# Swapping nanobody side chains against the toxin RelE

The surface this nanobody covers on RelE, a bacterial addiction module toxin, centres on a β-strand. A helix from near the start of the chain lies on one side of it, and a short helix and the C-terminal loop lie on the other.

Target sequence: MRVIALSTLKACWENNQALMDAREPALAWYRHVQKANWSTPADVKRDFRNASILRDGRVVFNIAGNKYRLVVWINYAYRVVYIRFIGTHAQYDAIDAQTI

Starting nanobody: EVQLQASGGGLVQAGGSLRLSCAASGRTFSRTPMAWFRQAPGKEREFVTAIVSSGSRASYTDSVKGRFTISRDNAKNTVYLEMNSLKPEDTAVYYCATPDLRKILIGFLPETFAYWGQGTQVTVSS

The predicted pose of the binder on its target:
């Protein structure tokens, strides 16, 4: 999959010390997804069984256990993953993963 | 484009209450989360609370949990902050803000918010 974008994901910890422990887990997620060939939500769930599958290509990943949420929008036809949100579990409660 | 107008600040005694309002104009108010930030003199702007676009869920910083309540009225394009049991450490300029939905949101960092209201001063005397 093509992930849009690694530089945006890196800004998470490069500009915020509070998210520094997300760095290695988020990069591990990125490297896996970059090599993945997801055609359906079932493929995502097979690779990340704790992922939440939403409507319209939206997926929520757990990063560093339950510490962080990563929200993406997946276009399976073009094999693209758009990063929409990364934050703590508490911060995730104040956003709508379906529309962010 | 969104224009935000925060109001309702003032001087109150410790233990008192205030209600802040943030009126929004623009076409996407009902589709965006809204947040309150505050800035005390000589300090960085800090997150206070946020509410989802529907109004059904909110997040609070630990220091205000149980004392502050965020709500929104999408028919009036307005967000409210009910502040109860106010403490001198709540003294700050309070700002309402909304993110740019085209950008990634990284936690509730002020840098990820695109639109800001003018602040309203809240002063809590002992």
């Amino acid at each position: 999959m093509r992930v849009i974008a690694l530089s945006t994901l890196k800004a998470c910890w490069e500009n915020n010390q509070a998210l520094m422990d997300a760095r290695e887990p988020a990069l591990a997620w990125y490297r896996h997804v970059q090599k993945a060939n997801w055609s359906t939500p079932a493929d995502v769930k097979r690779d990340f069984r704790n992922a939440s599958i939403l409507r319209d290509g939206r997926v929520v990943f757990n990063i560093a256990g339950n510490k962080y949420r990563l929200v993406v929008w997946i276009n399976y036809a073009y094999r693209v993953v758009y990063i929409r949100f990364i934050g703590t579990h508490a911060q995730y409660d104040a956003i709508d993963a379906q529309t962010i | 484009e969104v224009q935000l107008q925060a109001s309702g600040g003032g001087l109150v005694q410790a233990g008192g209450s205030l209600r802040l309002s943030c009126a929004a104009s623009g076409r996407t108010f009902s589709r965006t989360p809204m947040a309150w930030f505050r800035q005390a003199p000589g300090k960085e702007r800090e997150f206070v609370t946020a509410i989802v676009s529907s109004g059904s869920r909110a997040s609070y910083t630990d220091s205000v949990k149980g004392r502050f309540t965020i709500s929104r009225d999408n028919a009036k394009n307005t967000v409210y902050l009910e502040m109860n049991s106010l403490k001198p450490e709540d003294t700050a300029v309070y700002y309402c803000a909304t993110p740019d939905l085209r950008k990634i949101l990284i936690g509730f960092l002020p840098e990820t918010f695109a639109y800001w209201g003018q602040g309203t001063q809240v002063t809590v005397s002992s």

All structures here are computed, as is every verdict on whether a change helps, harms or preserves binding; nothing is measured. Numbering runs sequentially along each chain, without an antibody scheme.

At the outset, the binder's CDR3 runs along target R84 to I86, pairing backbone to backbone through L105 and G107, while CDR2 meets target A90 and D93 to I95. Every swap is in the binder, and each mutant is built on and compared with the incumbent, the best design so far.

## S53N, L105S and G107Q

Binder S53 has no steady contact. L105 pairs with the backbone of target R84 and I86 and packs on F85, and G107 pairs with I86. The predicted effect of the three swaps on binding is a reduction, so the starting design stays.

The mutant cannot be placed reliably on the target. Serine gives up a hydrophobic side chain and glutamine may crowd the strand pairing, but their effects cannot be separated.

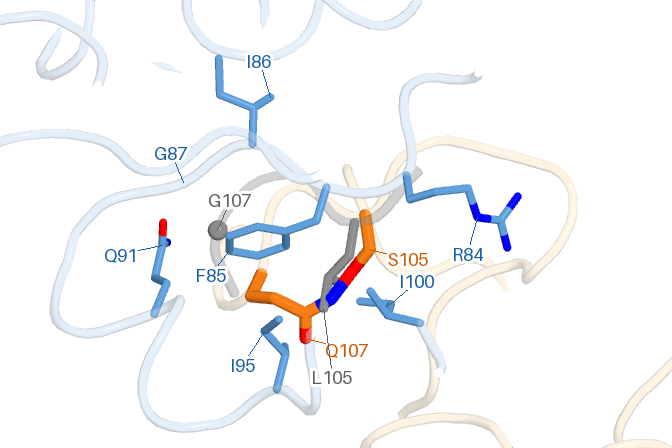
G107Q and L105S near target R84, F85 and I86, with old side chains gray, new ones orange and target residues blue. Dashes in these pictures mark polar contacts in a single prediction; the text goes by what most predictions agree on, which may be fewer bonds.

## L105F

Here the leucine resting on target F85 changes alone. Relative to the incumbent, L105F weakens the modelled association and is dropped.

No dependable pose emerges. Phenylalanine is still hydrophobic, so the likely difficulty is fitting a large, rigid ring beside the paired backbones.

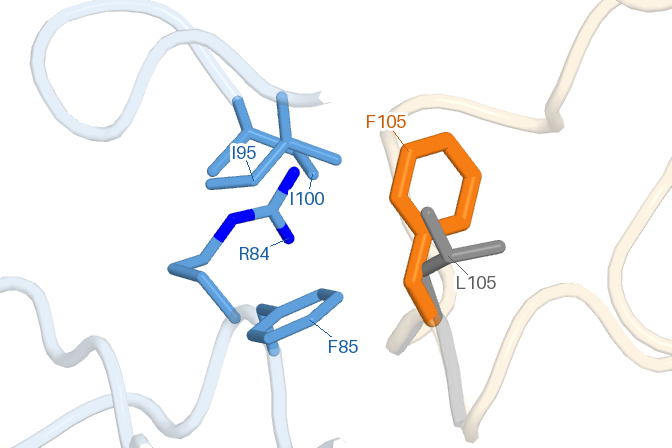
L105F with target R84, F85, I95 and I100.

## P33K and I104L

Binder P33, in CDR1, grazes target A94 and I100, while I104 packs on T8, I83 and R84. With both swaps installed, the nanobody is expected to be an inferior binder, and neither is kept.

Its placement is uncertain. Lysine brings charge near nonpolar residues and leucine reshapes a packed side chain; either could be responsible.

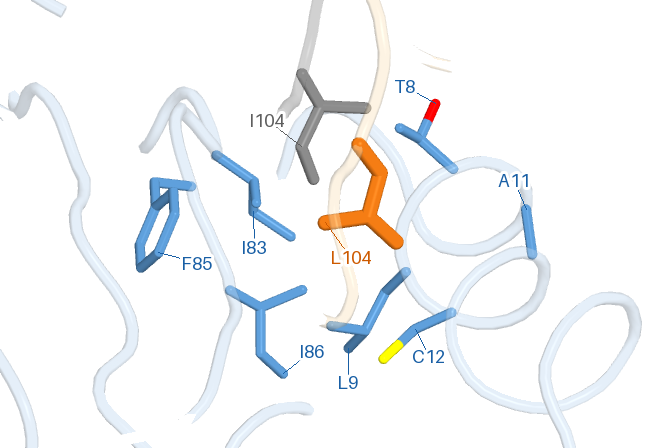
I104L, laid onto the earlier design's pose, with target T8, I83, F85 and I86.

## R102Y and L109G

Binder R102 only brushes target R84, and L109 packs on N16. According to the prediction, this pair makes the binder worse at holding the target, leaving the incumbent in place.

The model finds no convincing pose. Glycine removes the side chain that met N16 and may loosen CDR3, though the tyrosine could also contribute.

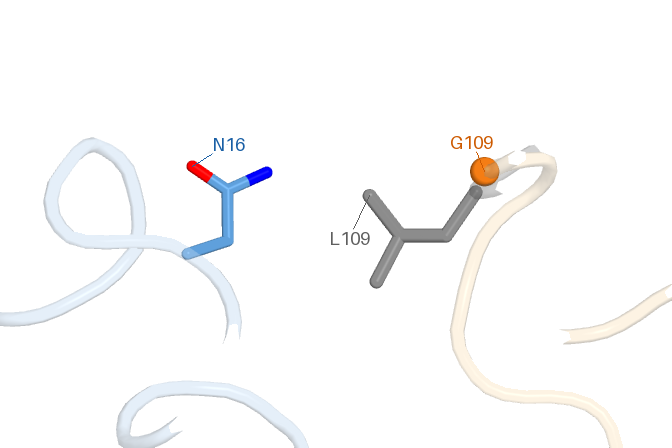
L109G beside target N16.

## V52R, L109Y and F113M

Binder V52 packs on target A94 and I95, L109 rests on N16, and F113 has no lasting contact. Judged against the incumbent, the computed effect is a large improvement, and this mutant takes over.

R52 retains the packing and adds hydrogen bonds to the backbone of target D93, A94 and I95. Binder R57 gives up its own bonds to that backbone, packing on D93 and forming a salt bridge with it instead. Y109 packs on target N16, L19 and Q91 and hydrogen-bonds to Q91, binder L101 gains packing on I100, and M113 stays off the interface. Arginine and tyrosine both combine packing surface with polar groups, which plausibly suits this mixed patch, but no single swap can take the credit.

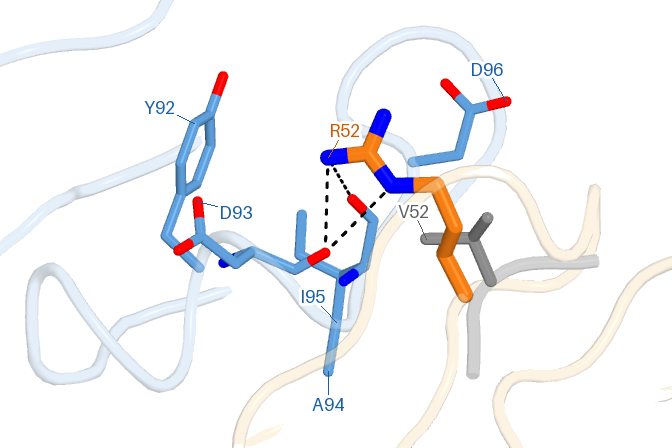
V52R with target Y92 through D96.

## F108Y

Binder F108 packs on target Q91, A94 and I95. The swap greatly weakens the predicted association and is discarded.

No reliable pose remains. Since the only addition is a hydroxyl, the ring probably occupies a snug site with no room or partner for a polar tip.

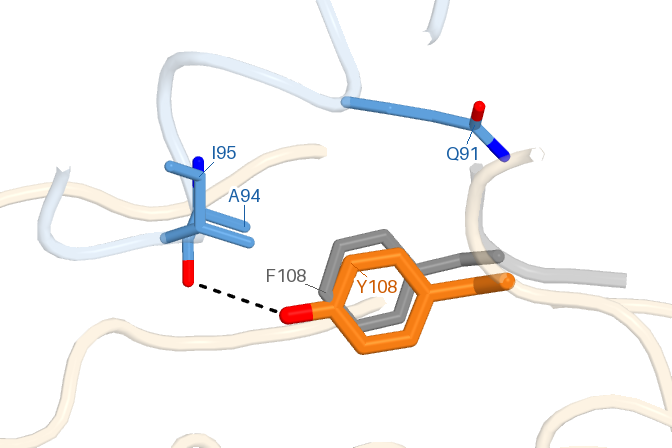
F108Y among target Q91, A94 and I95.

## R52K and G107K

Binder R52 bonds to the backbone of target D93 to I95, and G107 pairs with I86. With two lysines installed, the mutant is predicted to be a far inferior binder, so the incumbent stands.

Its position on the target is unresolved. Lysine keeps arginine's charge but lacks its broad hydrogen-bonding head, and at 107 it may obstruct the pairing, as glutamine might have earlier.

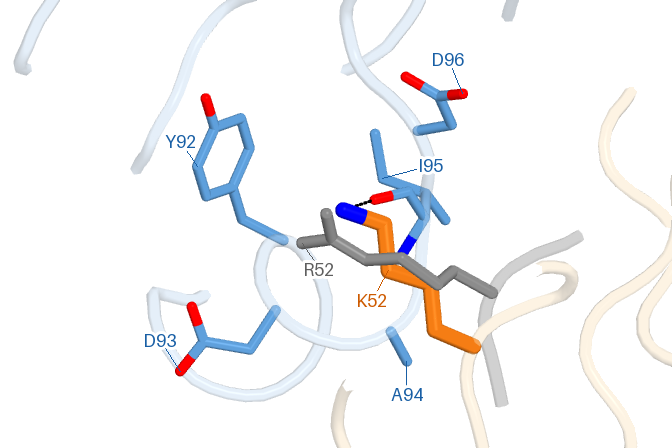
R52K with target Y92 through D96.

## L105I

In the incumbent, L105 pairs with target R84 and I86 and packs on F85 and I100. By the prediction, L105I makes the binder better at holding the target, and it is carried forward.

Isoleucine has the same partners, so contacts do not explain the gain. Its β-branched side chain favors an extended backbone, which may steady the pairing without the bulk of phenylalanine.

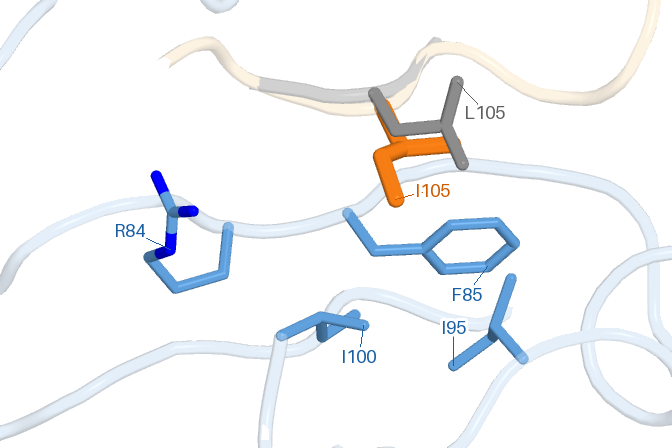
L105I with target R84, F85, I95 and I100.

## L101S and E111R

Binder L101 makes a backbone hydrogen bond to target R84, while E111 lightly touches N15 and N16. The modelled effect is a reduction in binding, and the pair is set aside.

S101 loses that bond and just grazes R84, R111 skims target N15, and binder I105 no longer packs on I100. Leucine may help hold the loop in shape, although the charge reversal at 111 could matter too.

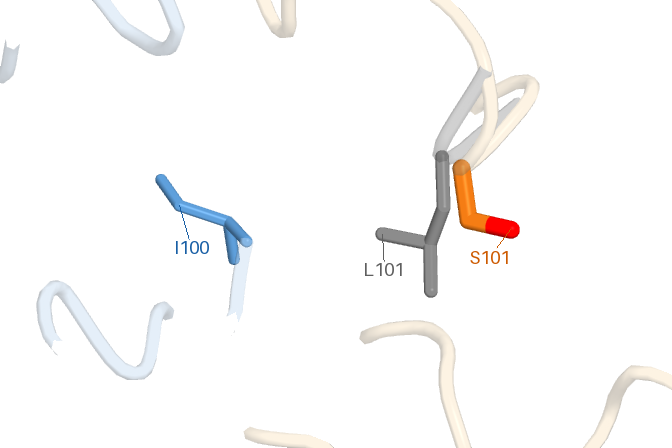
L101S near target I100.

## I51T, I104V and Y109L

Binder I51 brushes target A94, and I104 packs on T8, I83 and R84. Y109 packs on target N16, A18, L19 and Q91 and hydrogen-bonds to Q91. Relative to the incumbent, these swaps sharply weaken the computed association, and none is retained.

T51 and V104 keep their predecessors' partners, but L109 reaches only N16. Losing tyrosine's reach and hydroxyl is the most visible explanation, though it is not tested alone.

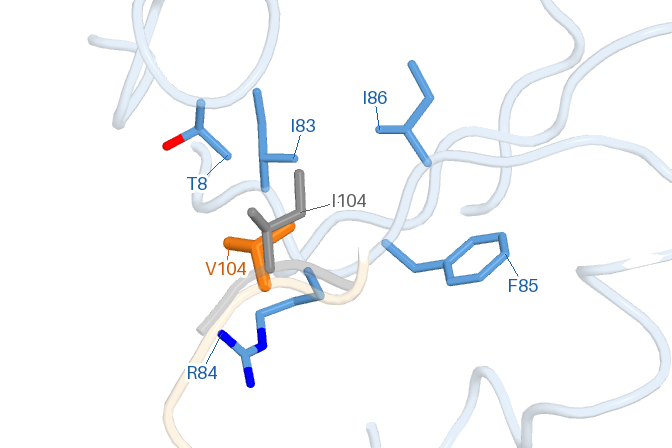
I104V with target T8 and I83 through I86.

## S59W, K103E and I104Q

Binder S59 hydrogen-bonds to the backbone of target A90, K103 grazes R84, and I104 packs on T8, I83 and R84. With these swaps, the nanobody is expected to be a much poorer binder, and the incumbent remains.

W59 trades the hydrogen bond for packing on target A90 and Q91, E103 still hardly meets R84, and Q104 loses its packing on R84. Binder I106 shifts from target C12 to T8, and Y109 packs on N15 in place of L19 and Q91. The lost bond and a polar group at 104 are both plausible costs.

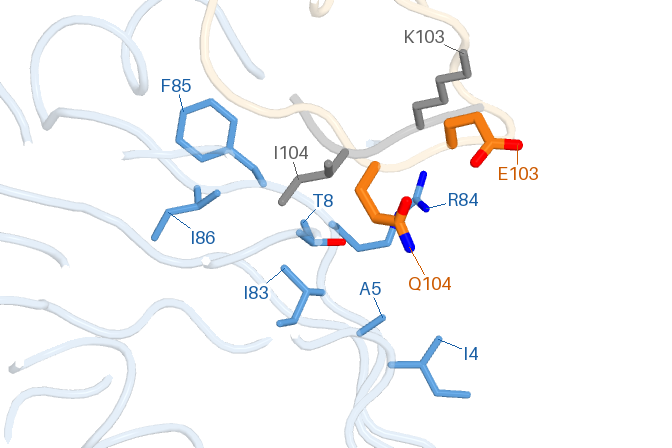
I104Q and K103E with target T8, I83 and R84.

## T112R

Binder T112 has no steady target contact. According to the prediction, T112R makes the binder worse at holding the target, so it is not adopted.

The arginine does gain a hydrogen bond to the backbone of target A11, which leaves the decline unexplained. Immobilizing a long side chain may cost more than the bond returns.

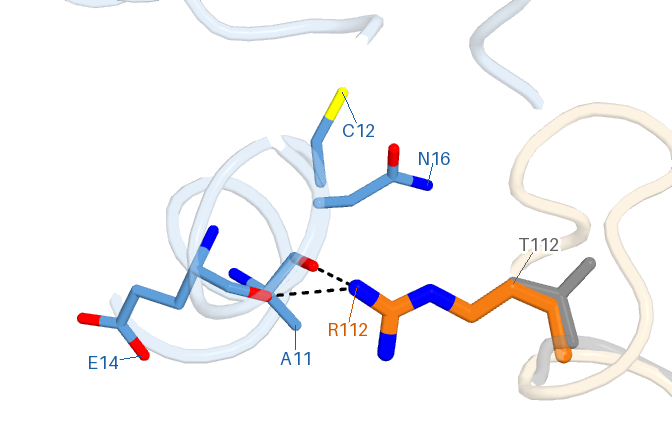
T112R near target A11, C12, E14 and N16.

## P33D

Binder P33 now packs on target I95. The predicted effect of aspartate here is a large reduction in binding, and proline stays.

The mutant has no trustworthy pose. Together with the earlier lysine mutant, this suggests that charge is poorly tolerated beside I95, or that CDR1 needs proline's rigidity.

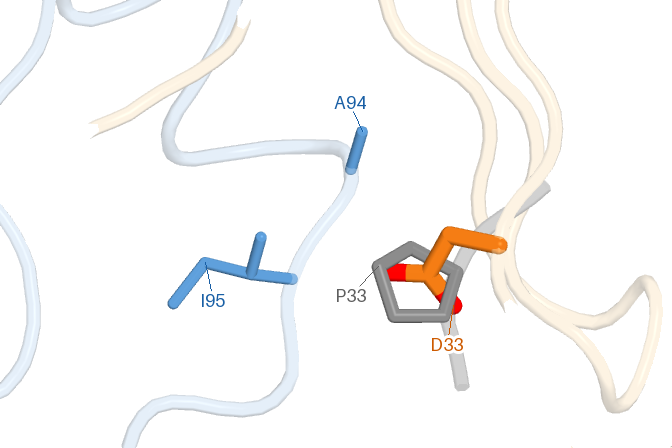
P33D beside target A94 and I95.

## A114G

Binder A114 makes no lasting contact with the target. The swap leaves the modelled association essentially unchanged, and the incumbent is retained.

Glycine also stays clear of the target, so the missing methyl group seems to matter little.

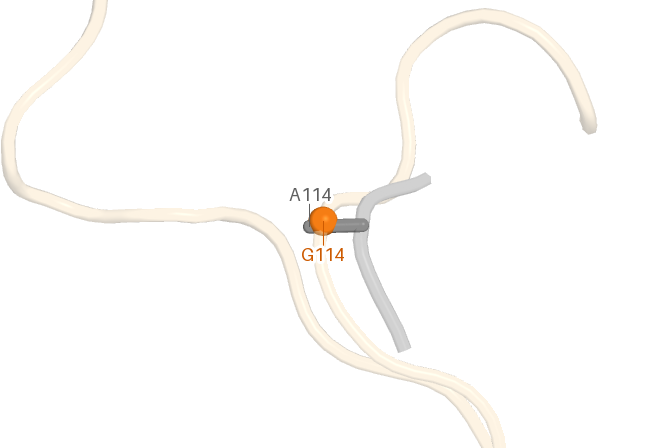
A114G, with no target residue close enough to be drawn.

## I104P and T112R

Binder I104 packs on target T8, I83 and R84, and T112 has no steady partner. With both swaps installed, the mutant is predicted to be a superior binder and becomes the incumbent.

P104 keeps the same partners, while R112 merely brushes target A11 and N15. Binder I106 moves from target C12 to T8, and Y109 loses its packing on L19 and Q91. Because T112R alone was unfavorable on this background, the gain points to proline, by itself or in concert with the arginine. Its ring may fix the loop's shape just before the paired segment.

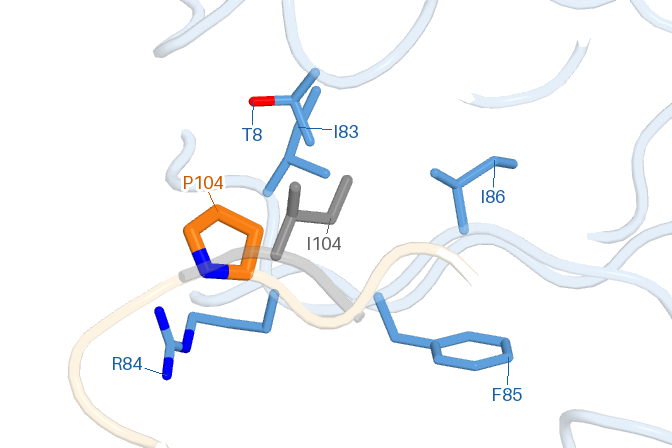
I104P with target T8 and I83 through I86.

## I105V

Binder I105 pairs with target R84 and I86 and packs on F85, I95 and I100. By the prediction, valine leaves the binder about as good at holding the target, and isoleucine is kept.

V105 preserves the pairing but no longer reaches I95, while binder L101 picks up packing on I100. The tie fits the idea that β-branching matters more here than one extra carbon.

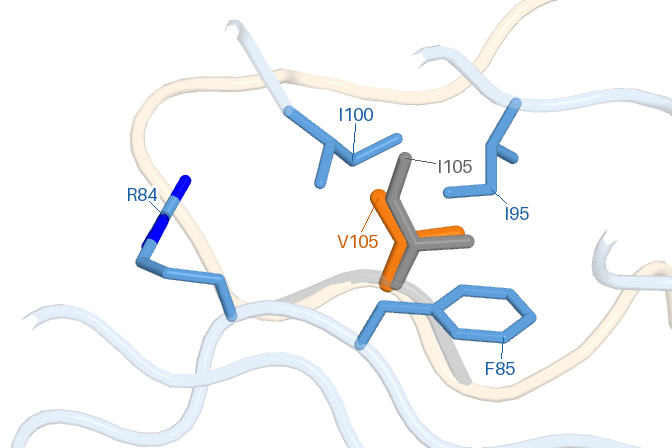
I105V with target R84, F85, I95 and I100.

## R57H and Y109E

Binder R57 packs on target D93 and forms a salt bridge with it. Y109 packs on N15 and hydrogen-bonds to Q91. The computed effect of the pair is a reduction in binding, so the incumbent holds.

H57 keeps the packing without the salt bridge, as expected of a shorter, mostly neutral side chain, and E109 only grazes target N16. Binder R52 also loses its bond to the I95 backbone, while I106 regains C12. Either swap could account for the decline.

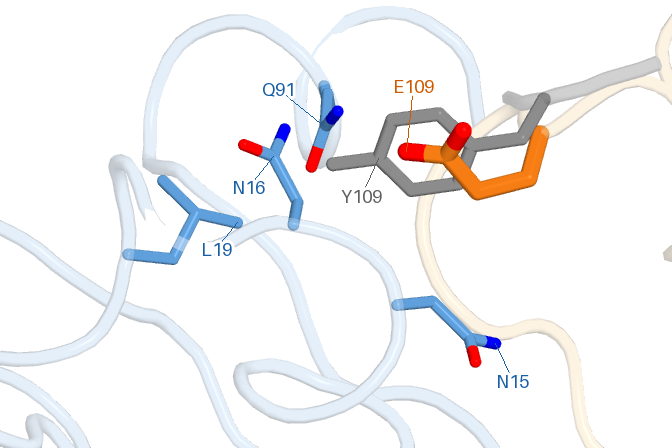
Y109E with target N15, N16, L19 and Q91.

## What RelE wants from a binder

The best design carries V52R, I104P, L105I, L109Y, T112R and F113M. It has a confidently modelled interface and is predicted to bind far better than the starting nanobody.

Final sequence: EVQLQASGGGLVQAGGSLRLSCAASGRTFSRTPMAWFRQAPGKEREFVTAIRSSGSRASYTDSVKGRFTISRDNAKNTVYLEMNSLKPEDTAVYYCATPDLRKPIIGFYPERMAYWGQGTQVTVSS

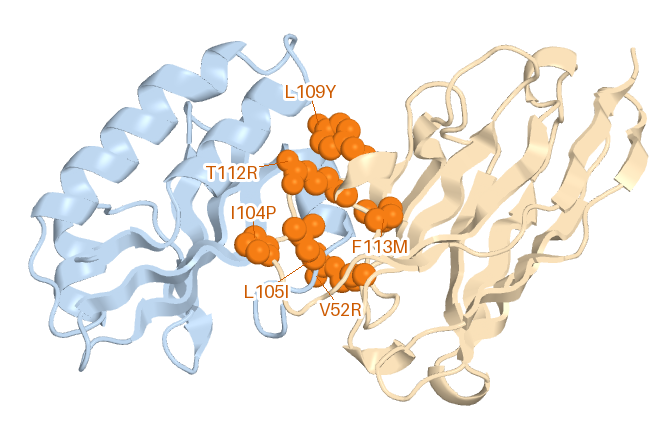
The whole final complex, with the target pale blue, the binder pale orange and side chains that differ from the start as orange spheres.

The predictions favor a CDR3 that pairs with the backbone of target R84 and I86. That segment does best with proline at binder position 104, a β-branched isoleucine or valine at 105, and glycine at 107. Nearby, L101 bonds to target R84, I106 packs on T8, A11 and I86, and F108 sits against Q91, A94 and I95.

Around this core, the favored design uses arginine at binder 52 for the backbone of target D93 to I95, arginine at 57 for the charge of D93, serine at 59 for the A90 backbone, and tyrosine at 109 for N15 and Q91. The evidence for these residues and for G107 and L101 comes from combined swaps, so it is less certain.

Single swaps argue against phenylalanine at binder 105, tyrosine at 108, aspartate at 33, and arginine at 112 without the proline at 104. An added contact is no guarantee of a predicted gain, and a well-shaped loop can apparently do better with the partners it already has.